Design review of an antibody Fv against a HicB family antitoxin

Target, a type II toxin-antitoxin system HicB family antitoxin: MAKYKEFRVVLERQPDDGYAVYVPELPGCISQGDTRAEAMKNIKEAIELYLSDLTKEELGSLRNRVSIATAKVSALA

Starting Fv, heavy and light variable domains: VH: EVQLQESGPGLVKPSQSLSLTCTVTGYSITSGYYWNWLRQLPGNKLEWMGYISSRGQYFYNPSLKRRISITRDTSKNQFFLQLNSVTTEDTATYYCARMIIGFEVYMDYWGQGTSVTVSS VL: DIQMTQTTSSLSASLGDRVTISCRASQDVDNFLNWYQQKPDGTVKLLIYYASNLQSGVPSRFSGSGSGTDYSLTISNLDQDDIATYFCQQTHKFPPTFGGGTKLEIK

Here is the predicted structure of the unmutated complex.
């Protein structure tokens, strides 16, 4: 079977309790769903479509474009 | 070459549904990209309404999410807009457009636009 | 939503002139900024995408520049065919949003 590539996604709760999902590594790649499960299914299909339009060179350039880090700040607690 | 053409009724009564068709030639709507509806409200106010992707997924502007439906008939190479419960504030010129989403995001082909008036 | 502002709603210029149309975003749009031309009959055409990329078939006298929140469309050697309204659009975040347009007239 084909090897899987993993993309980090960000789920944002919408005001109507639905979800929007975006992919930091893939500009403009976004989906919606009324449930978390639906939104995750939809983003997988959106990623597949996004990648199908990229050239080999563009696909190669995806490596290490985005890093996730945490920042420690002083806060009132 | 890719061409998009809007069609549908130009007059709709308040509280009814607005239904429009976008007919695409020169490219299959299942072969790629994102198929959008937009409208131009009075005062040059362009508003993106939503899209249906080549794989049948849709994404709607949150401002319209509870009233809008975008569907397609792939055998006719058409996609459709339905906007429910219209008011006079929905009077606009409606456009369909193809959107490219990649490292750049833009709308490369537009229909000619169709005027819709919501009036009793 | 990201608000897009074109403070000049109307611009009058002469044939052969060079004009610049400005567009400001309410937050950084990271060059996801497009320019469209709407002719008087309502037809719309993409001119510039990703701030500065010229769309295929568009004359090179059209150019785009800017970054961050401030972007410009420059039209050199104005031609009668350039009578139109010009819109900027951000696509950095959904929903895509448009400026209010700048109507160009040739005097």
């Amino acid at each position: 079977m084909a090897k899987y590539k993993e993309f980090r996604v960000v789920l944002e709760r919408q005001p109507d309790d639905g979800y929007a999902v975006y992919v930091p590594e893939l500009p403009g790649c976004i989906s919606q769903g009324d449930t978390r499960a639906e939104a995750m299914k939809n983003i997988k299909e959106a990623i597949e479509l996004y990648l199908s339009d990229l050239t080999k060179e563009e696909l190669g350039s995806l490596r290490n474009r985005v890093s996730i880090a945490t920042a420690k700040v002083s806060a009132l607690a | 070459e890719v061409q998009l053409q809007e069609s549908g009724p130009g007059l709709v009564k308040p509280s009814q549904s607005l239904s429009l068709t976008c007919t695409v030639t020169g490219y299959s709507i299942t072969s790629g990209y994102y198929w959008n509806w937009l409208r131009q409200l009075p005062g040059n106010k362009l508003e993106w309404m939503g899209y249906i992707s080549s794989r049948g997924q849709y994404f709607y502007n949150p401002s319209l999410k509870r009233r809008i439906s975008i569907t397609r008939d792939t055998s006719k190479n058409q996609f459709f807009l339905q906007l429910n419960s219209v008011t006079t504030e929905d009077t606009a010129t409606y456009y369909c457009a193809r959107m490219i989403i990649g490292f750049e995001v833009y709308m490369d082909y537009w229909g000619q636009g169709t005027s819709v008036t919501v009036s009793s | 939503d990201i608000q897009m502002t074109q403070t000049t709603s109307s611009l009058s210029a002469s044939l052969g002139d060079r004009v610049t149309i400005s567009c400001r975003a309410s937050q950084d749009v990271d060059n996801f900024l497009n320019w469209y031309q709407q002719k008087p009959d309502g037809t719309v055409k993409l001119l510039i995408y990703y701030a500065s990329n010229l769309q295929s078939g568009v004359p090179s006298r059209f150019s785009g520049s800017g970054s961050g929140t401030d972007y410009s469309l420059t039209i050199s050697n104005l031609d009668q065919d350039d009578i139109a309204t010009y819109f900027c659009q951000q696509t950095h975040k959904f929903p895509p949003t448009f400026g209010g347009g700048t109507k160009l007239e040739i005097k």

Residues are numbered sequentially along each chain, without antibody-specific conventions. All structures and outcomes here were computed, not measured.

The site spanned a helical face of the target (N42 to L62), a strand (I30 to Q32) and the loop before it (P27, G28). In the starting design, the first lead, heavy CDR-H2 bridged strand and helix, CDR-H3 lay around target Y50, and light F32 and F94 covered the loop and the start of the strand.

Mutant 1. Heavy F59L and F103Y changed the rings resting on target I30, S31 and Q32, and on target Y50, L54, E58, L62 and R65, respectively. The pair ranked worse than the starting design. No reliable pose emerged, though the added hydroxyl may have suited a largely nonpolar patch poorly.

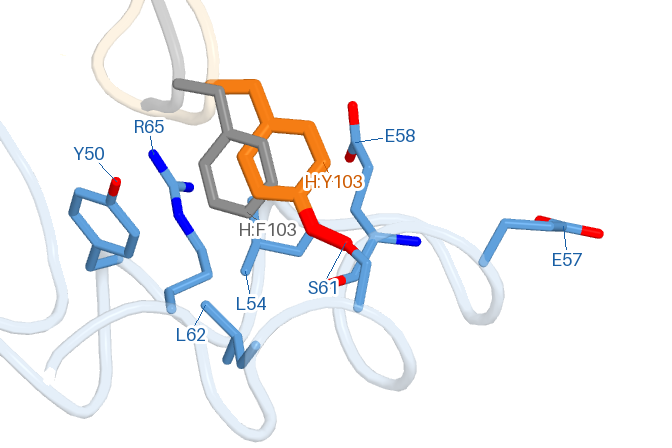
Heavy F103Y near target Y50, L54, E58 and L62, with the old side chain gray, the new one orange and target residues blue. Only one of the repeated predictions is pictured each time, with dashes for its possible hydrogen bonds; the text follows the consensus of the predictions, so the two can differ.

Mutant 2. Heavy Y58R replaced a residue grazing target Q32, and heavy I101R one nestled against target G28 and Y50. Together they were predicted to diminish binding sharply. The complex was uncertain; burying a charge in place of isoleucine was one plausible cost.

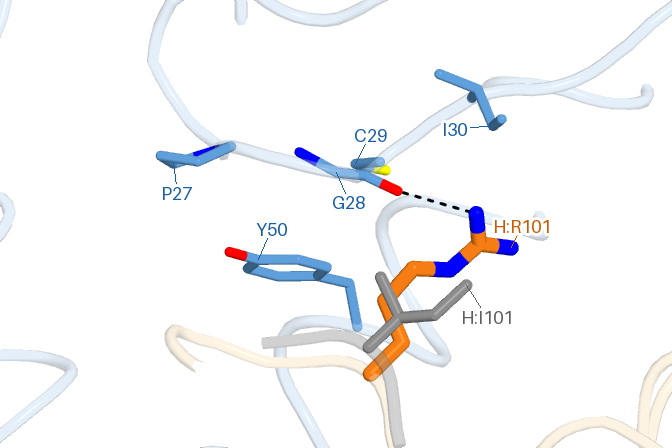
Heavy I101R beside target P27, G28 and Y50.

Mutant 3. Heavy Y34W, R55K and Y58M came together. Heavy Y34 and R55 had leaned on target L49, R55 also forming a salt bridge with target E48, while Y58 skimmed target Q32. The mutant underperformed badly in silico. Without a dependable model, crowding by tryptophan remained only a guess.

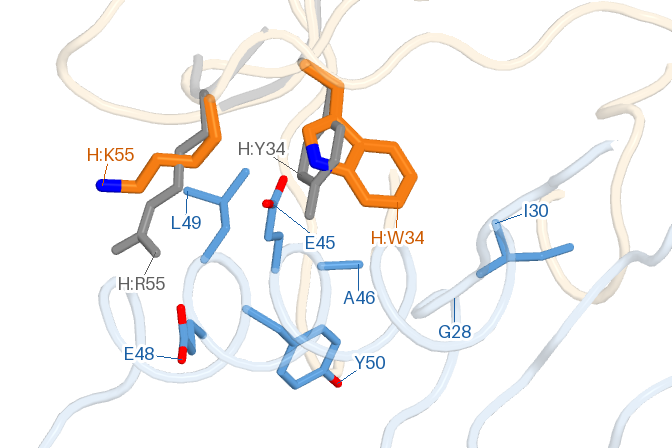
Heavy Y34W and R55K, overlaid on the earlier pose, near target E48 and L49.

Mutant 4. Heavy V105R altered a marginal contact with target P27 and G28, and light F94N removed a ring lying on target G28 and I30. This combination ranked far worse. Its placement was unresolved, but both edits put polar groups against a surface that probably preferred hydrocarbon.

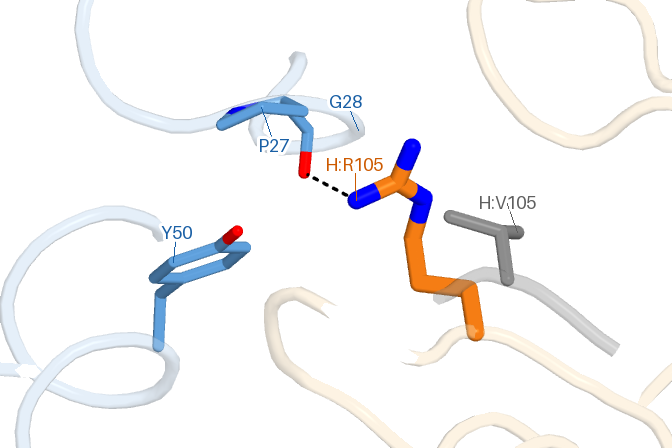
Heavy V105R near target P27, G28 and Y50.

Mutant 5. Heavy R55A removed the side chain reaching target E48 and L49, while heavy I101Y enlarged the one against target G28 and Y50. The edits were predicted to be strongly deleterious. No convincing pose separated the lost salt bridge from the added bulk as a cause.

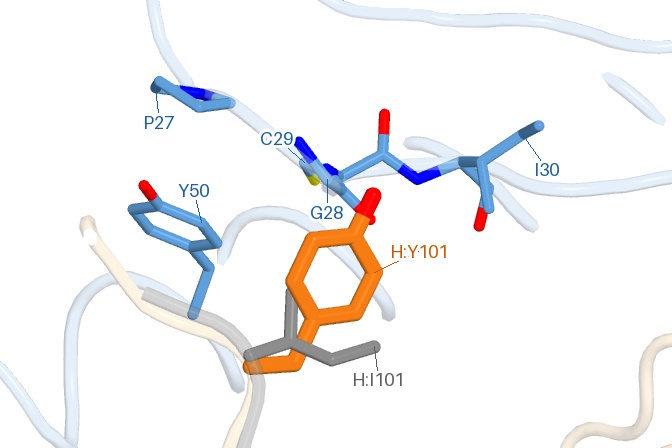
Heavy I101Y, overlaid on the earlier pose, near target G28 and Y50.

Mutant 6. Heavy I101N and G102F were joined by light F32M. The old residues had, in turn, touched target G28 and Y50, made a backbone hydrogen bond to target Y50, and rested on target P27. The mutant underperformed the current lead in silico. Its pose was doubtful, and lost nonpolar packing may have contributed.

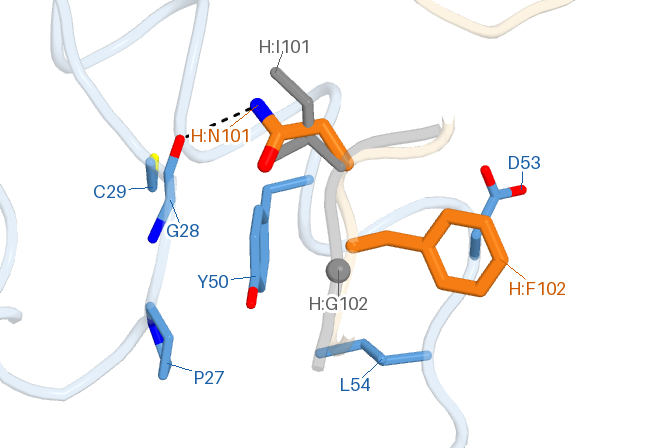
Heavy I101N and G102F near target G28, Y50, D53 and L54.

Mutant 7. Heavy Y60S shortened a residue whose backbone hydrogen-bonded to target Q32. The edit was predicted to be neutral and was not kept. Serine preserved that bond, suggesting the ring was dispensable, although heavy F103 lost touch with target R65.

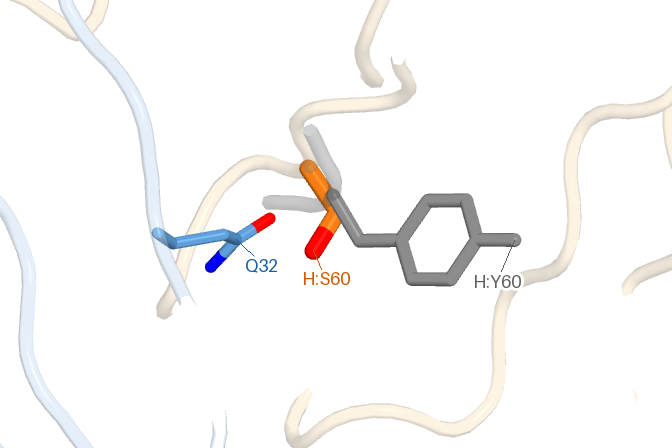
Heavy Y60S beside target Q32.

Mutant 8. Heavy S53W put a large ring where serine had just reached target L49. It ranked worse. The model gave no trustworthy contacts, but the space beside the helix was probably too tight for tryptophan.

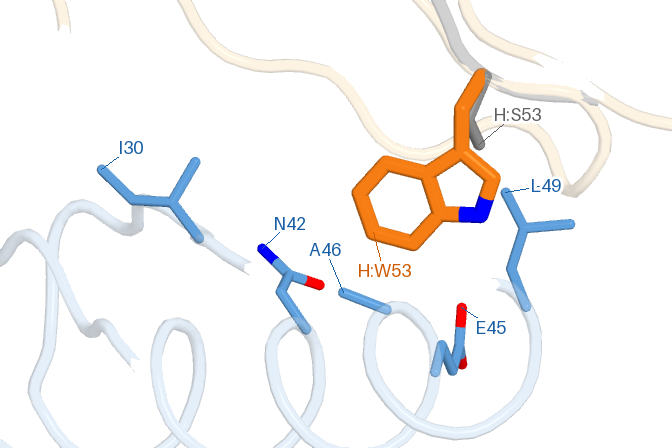
Heavy S53W near target E45, A46 and L49.

Mutant 9. Heavy S53D changed the same serine near target L49, and heavy F59T replaced the ring across target I30, S31 and Q32. The pair was predicted to boost binding and became the current lead. Aspartate settled against target L49, while threonine kept target I30 and Q32 but not S31. Packing also lapsed between heavy Q57 and target E45, and heavy F103 and target R65. These contacts did not readily explain the gain, and neither edit was tested alone.

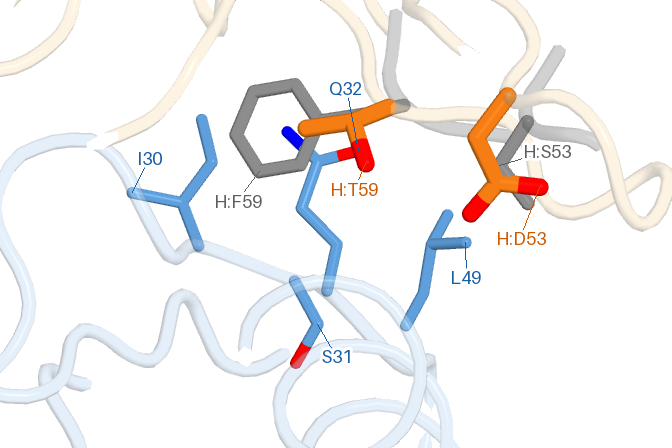
Heavy F59T and S53D with target I30, S31, Q32 and L49.

Mutant 10. Heavy Y51R replaced a tyrosine at the fringe of target I30. It outperformed the current lead in silico and was carried forward. Arginine hydrogen-bonded to the backbone of target G28. Heavy Q57 gained a hydrogen bond to target S31 and heavy V105 closed onto target P27, while heavy T59 left target I30. A long, flexible donor apparently suited the loop's backbone.

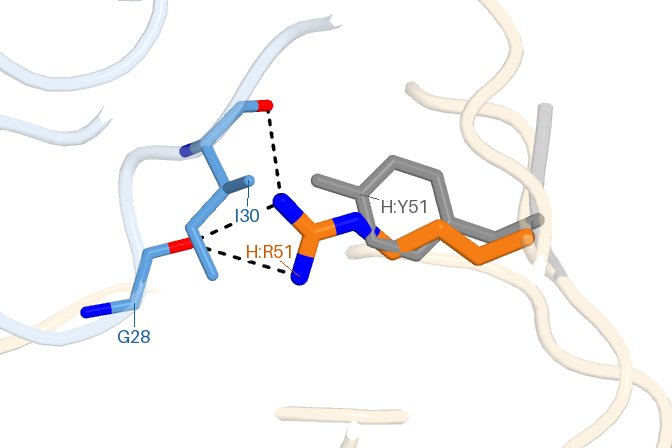
Heavy Y51R beside target G28 and I30.

Mutant 11. Heavy S54Q, I101F and G102I each added bulk. Heavy S54 had brushed target L49, I101 now lay against target Y50 and D53, and G102 bonded through its backbone to target Y50. The mutant ranked far worse. No credible pose was found; adjacent bulky hydrophobes may have crowded CDR-H3.

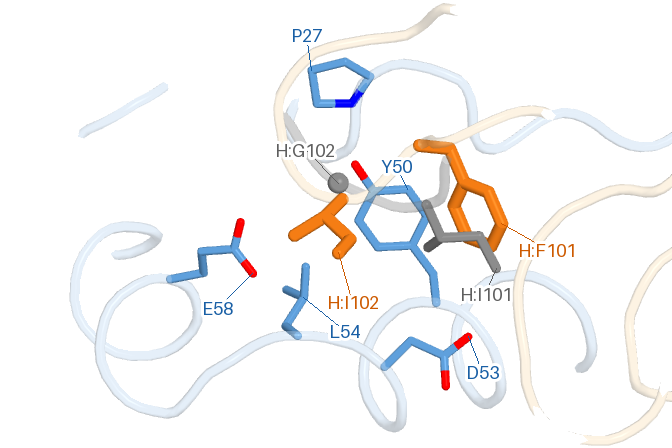
Heavy I101F and G102I, overlaid on the earlier pose, near target Y50, D53 and L54.

Mutant 12. Heavy T59L, G102K and V105T changed residues that had, respectively, touched target Q32, hydrogen-bonded to target Y50, and sat on target P27 and G28. The set was predicted to be beneficial and became the current lead. Lysine formed a salt bridge with target E58, hydrogen-bonded to the backbone of target D53 and lay along target L54, while heavy F103 took over the backbone bond to target Y50. Leucine covered target I30, S31 and Q32. Threonine only grazed target G28, and heavy R51 lost its bond there. Charge pairing and fuller strand coverage were likely contributors, though neither was isolated.

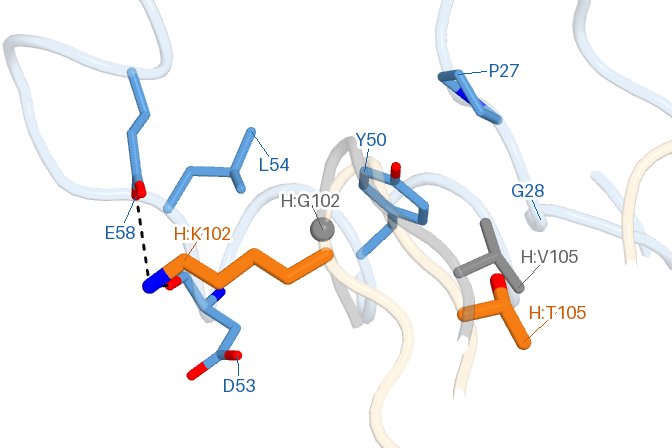
Heavy G102K and V105T with target G28, Y50, D53, L54 and E58.

Mutant 13. Heavy R51V, D53E and Y60S altered a light contact with target G28 and I30, packing on target L49, and the residue bonded to target Q32. They were predicted to diminish binding greatly. Glutamate and serine retained their partners, but valine made no lasting contact. Heavy Q57 lost hydrogen bonds to target S31 and the N42 backbone, and heavy L59 left target S31, although heavy K102 gained packing on target D53. Since Y60S had been neutral earlier, the other edits probably unsettled CDR-H2.

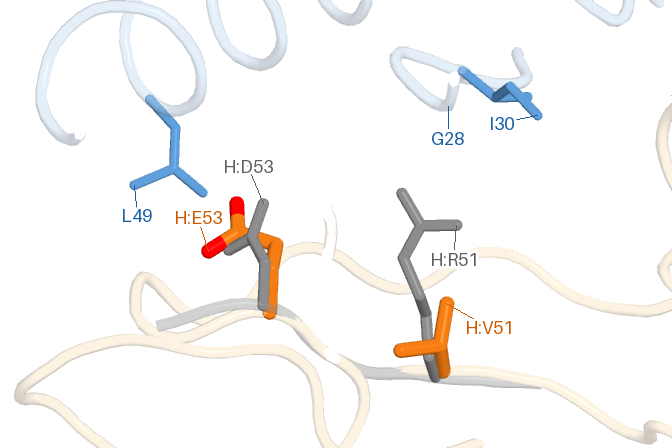
Heavy D53E and R51V near target G28, I30 and L49.

Mutant 14. Heavy R55N shortened an arginine that by now rested on target L49 without its salt bridge to target E48. It ranked about level with the current lead, which stayed. Asparagine hardly reached target L49, so that contact seemed to matter little.

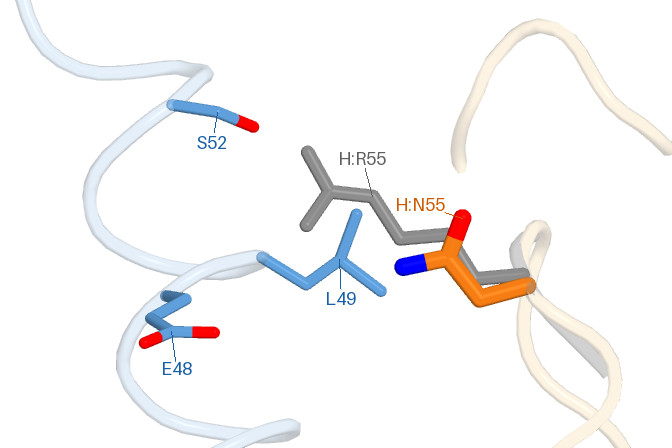
Heavy R55N near target E48, L49 and S52.

Mutant 15. Heavy R55F changed the same contact with target L49, and heavy L59E replaced the leucine over target I30, S31 and Q32. The pair underperformed by a wide margin in silico. The pose was unreliable, but a carboxylate plausibly fitted poorly beside target I30 on an already acidic protein.

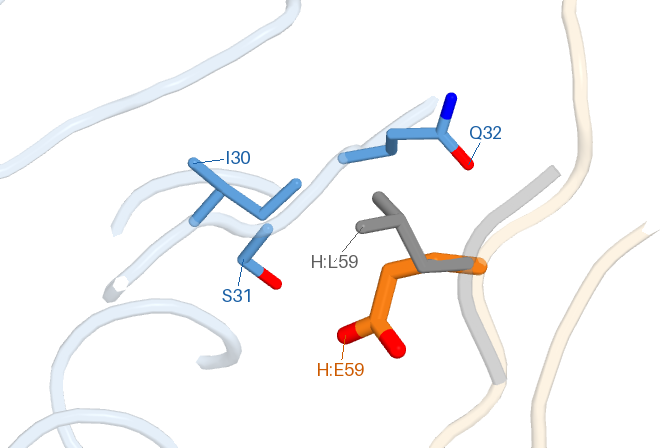
Heavy L59E beside target I30, S31 and Q32.

Mutant 16. Heavy T105V reverted a residue skimming target G28, and light F94Y added a hydroxyl to the ring now on target A20 and I30. The combination was predicted to be neutral and was not adopted. Tyrosine kept that packing and hydrogen-bonded to target Q32, while valine brushed target P27 and G28. Heavy R51 regained its bond to target G28, but heavy Q57 lost one to target E45, so gains and losses may have cancelled.

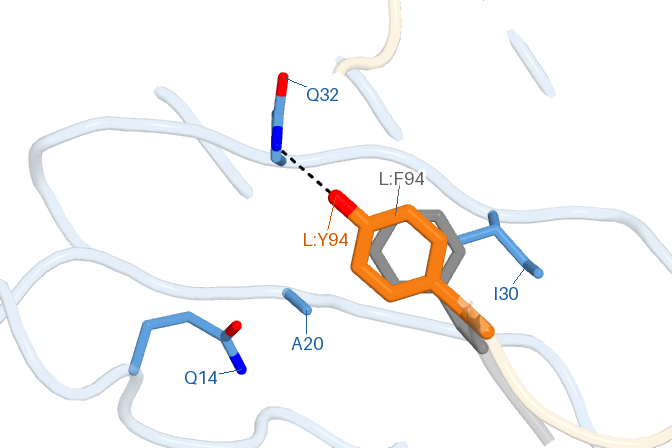
Light F94Y with target A20, I30 and Q32.

Mutant 17. Heavy Q57R and T105F were combined with light F94M. Heavy Q57 had hydrogen-bonded to target S31, E45 and the N42 backbone, heavy T105 had grazed target G28, and light F94 had covered target A20 and I30. The result was predicted to be severely deleterious. No firm pose remained, though arginine was unlikely to reproduce glutamine's compact donor and acceptor geometry.

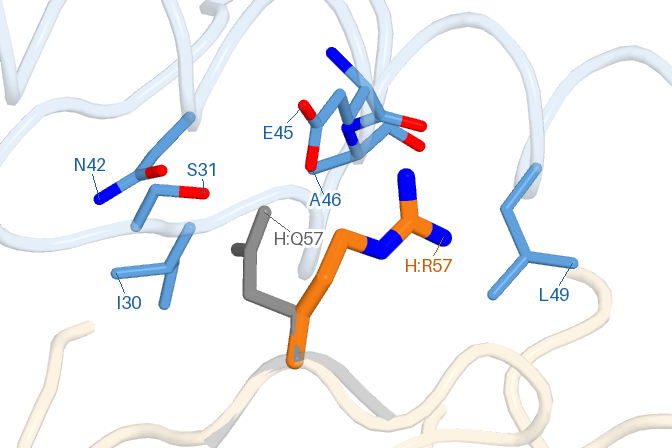
Heavy Q57R, overlaid on the earlier pose, near target S31, N42 and E45.

Mutant 18. Heavy F103L replaced the ring against target L54, E58, L62 and R65, and light F94H the one against target A20 and I30. The mutant ranked worse. Leucine reached only target E58 and L62, histidine only target I30, and the backbone bond to target Y50 passed to heavy K102. Reduced nonpolar coverage was the likely cost.

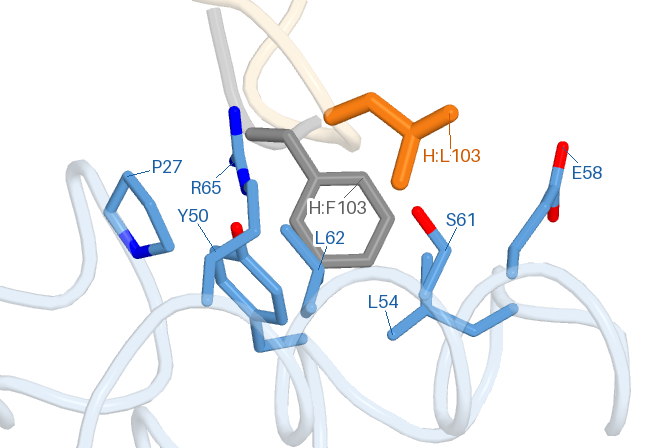
Heavy F103L among target Y50, L54, E58, L62 and R65.

Mutant 12 was the best design overall and ranked far better than the start, with a confidently predicted interface. It carried heavy Y51R, S53D, F59L, G102K and V105T.

Final sequence: VH: EVQLQESGPGLVKPSQSLSLTCTVTGYSITSGYYWNWLRQLPGNKLEWMGRIDSRGQYLYNPSLKRRISITRDTSKNQFFLQLNSVTTEDTATYYCARMIIKFETYMDYWGQGTSVTVSS VL: DIQMTQTTSSLSASLGDRVTISCRASQDVDNFLNWYQQKPDGTVKLLIYYASNLQSGVPSRFSGSGSGTDYSLTISNLDQDDIATYFCQQTHKFPPTFGGGTKLEIK

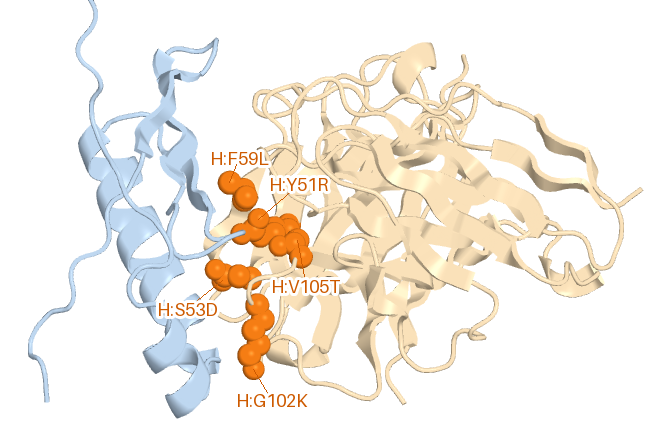
The final complex, with the target pale blue, the binder pale orange and side chains differing from the start as orange spheres.

On the target's helical face, the predictions favored isoleucine at heavy 101 against target G28 and Y50, lysine at heavy 102 reaching target E58, and phenylalanine at heavy 103 over target L54 and L62. Along the strand, they favored an uncharged side chain at heavy 59, leucine in the best design, and phenylalanine or tyrosine at light 94 on target A20 and I30. Heavy Q57 linked strand and helix through hydrogen bonds, alongside arginine at heavy 51 and a short residue at heavy 53. Heavy Y34 on target L49, light F32 on target P27 and framework heavy K65, paired with target D16 and D34, completed the interface. Heavy 60 tolerated serine, and heavy 55 tolerated asparagine in the final lead.

The predictions disfavored tryptophan at heavy 53. With less certainty, since these edits came in combinations, they also argued against replacing heavy Q57, I101 or F103, placing large hydrophobes at heavy 102 or an acid at heavy 59, and giving up the benzene ring at light 94.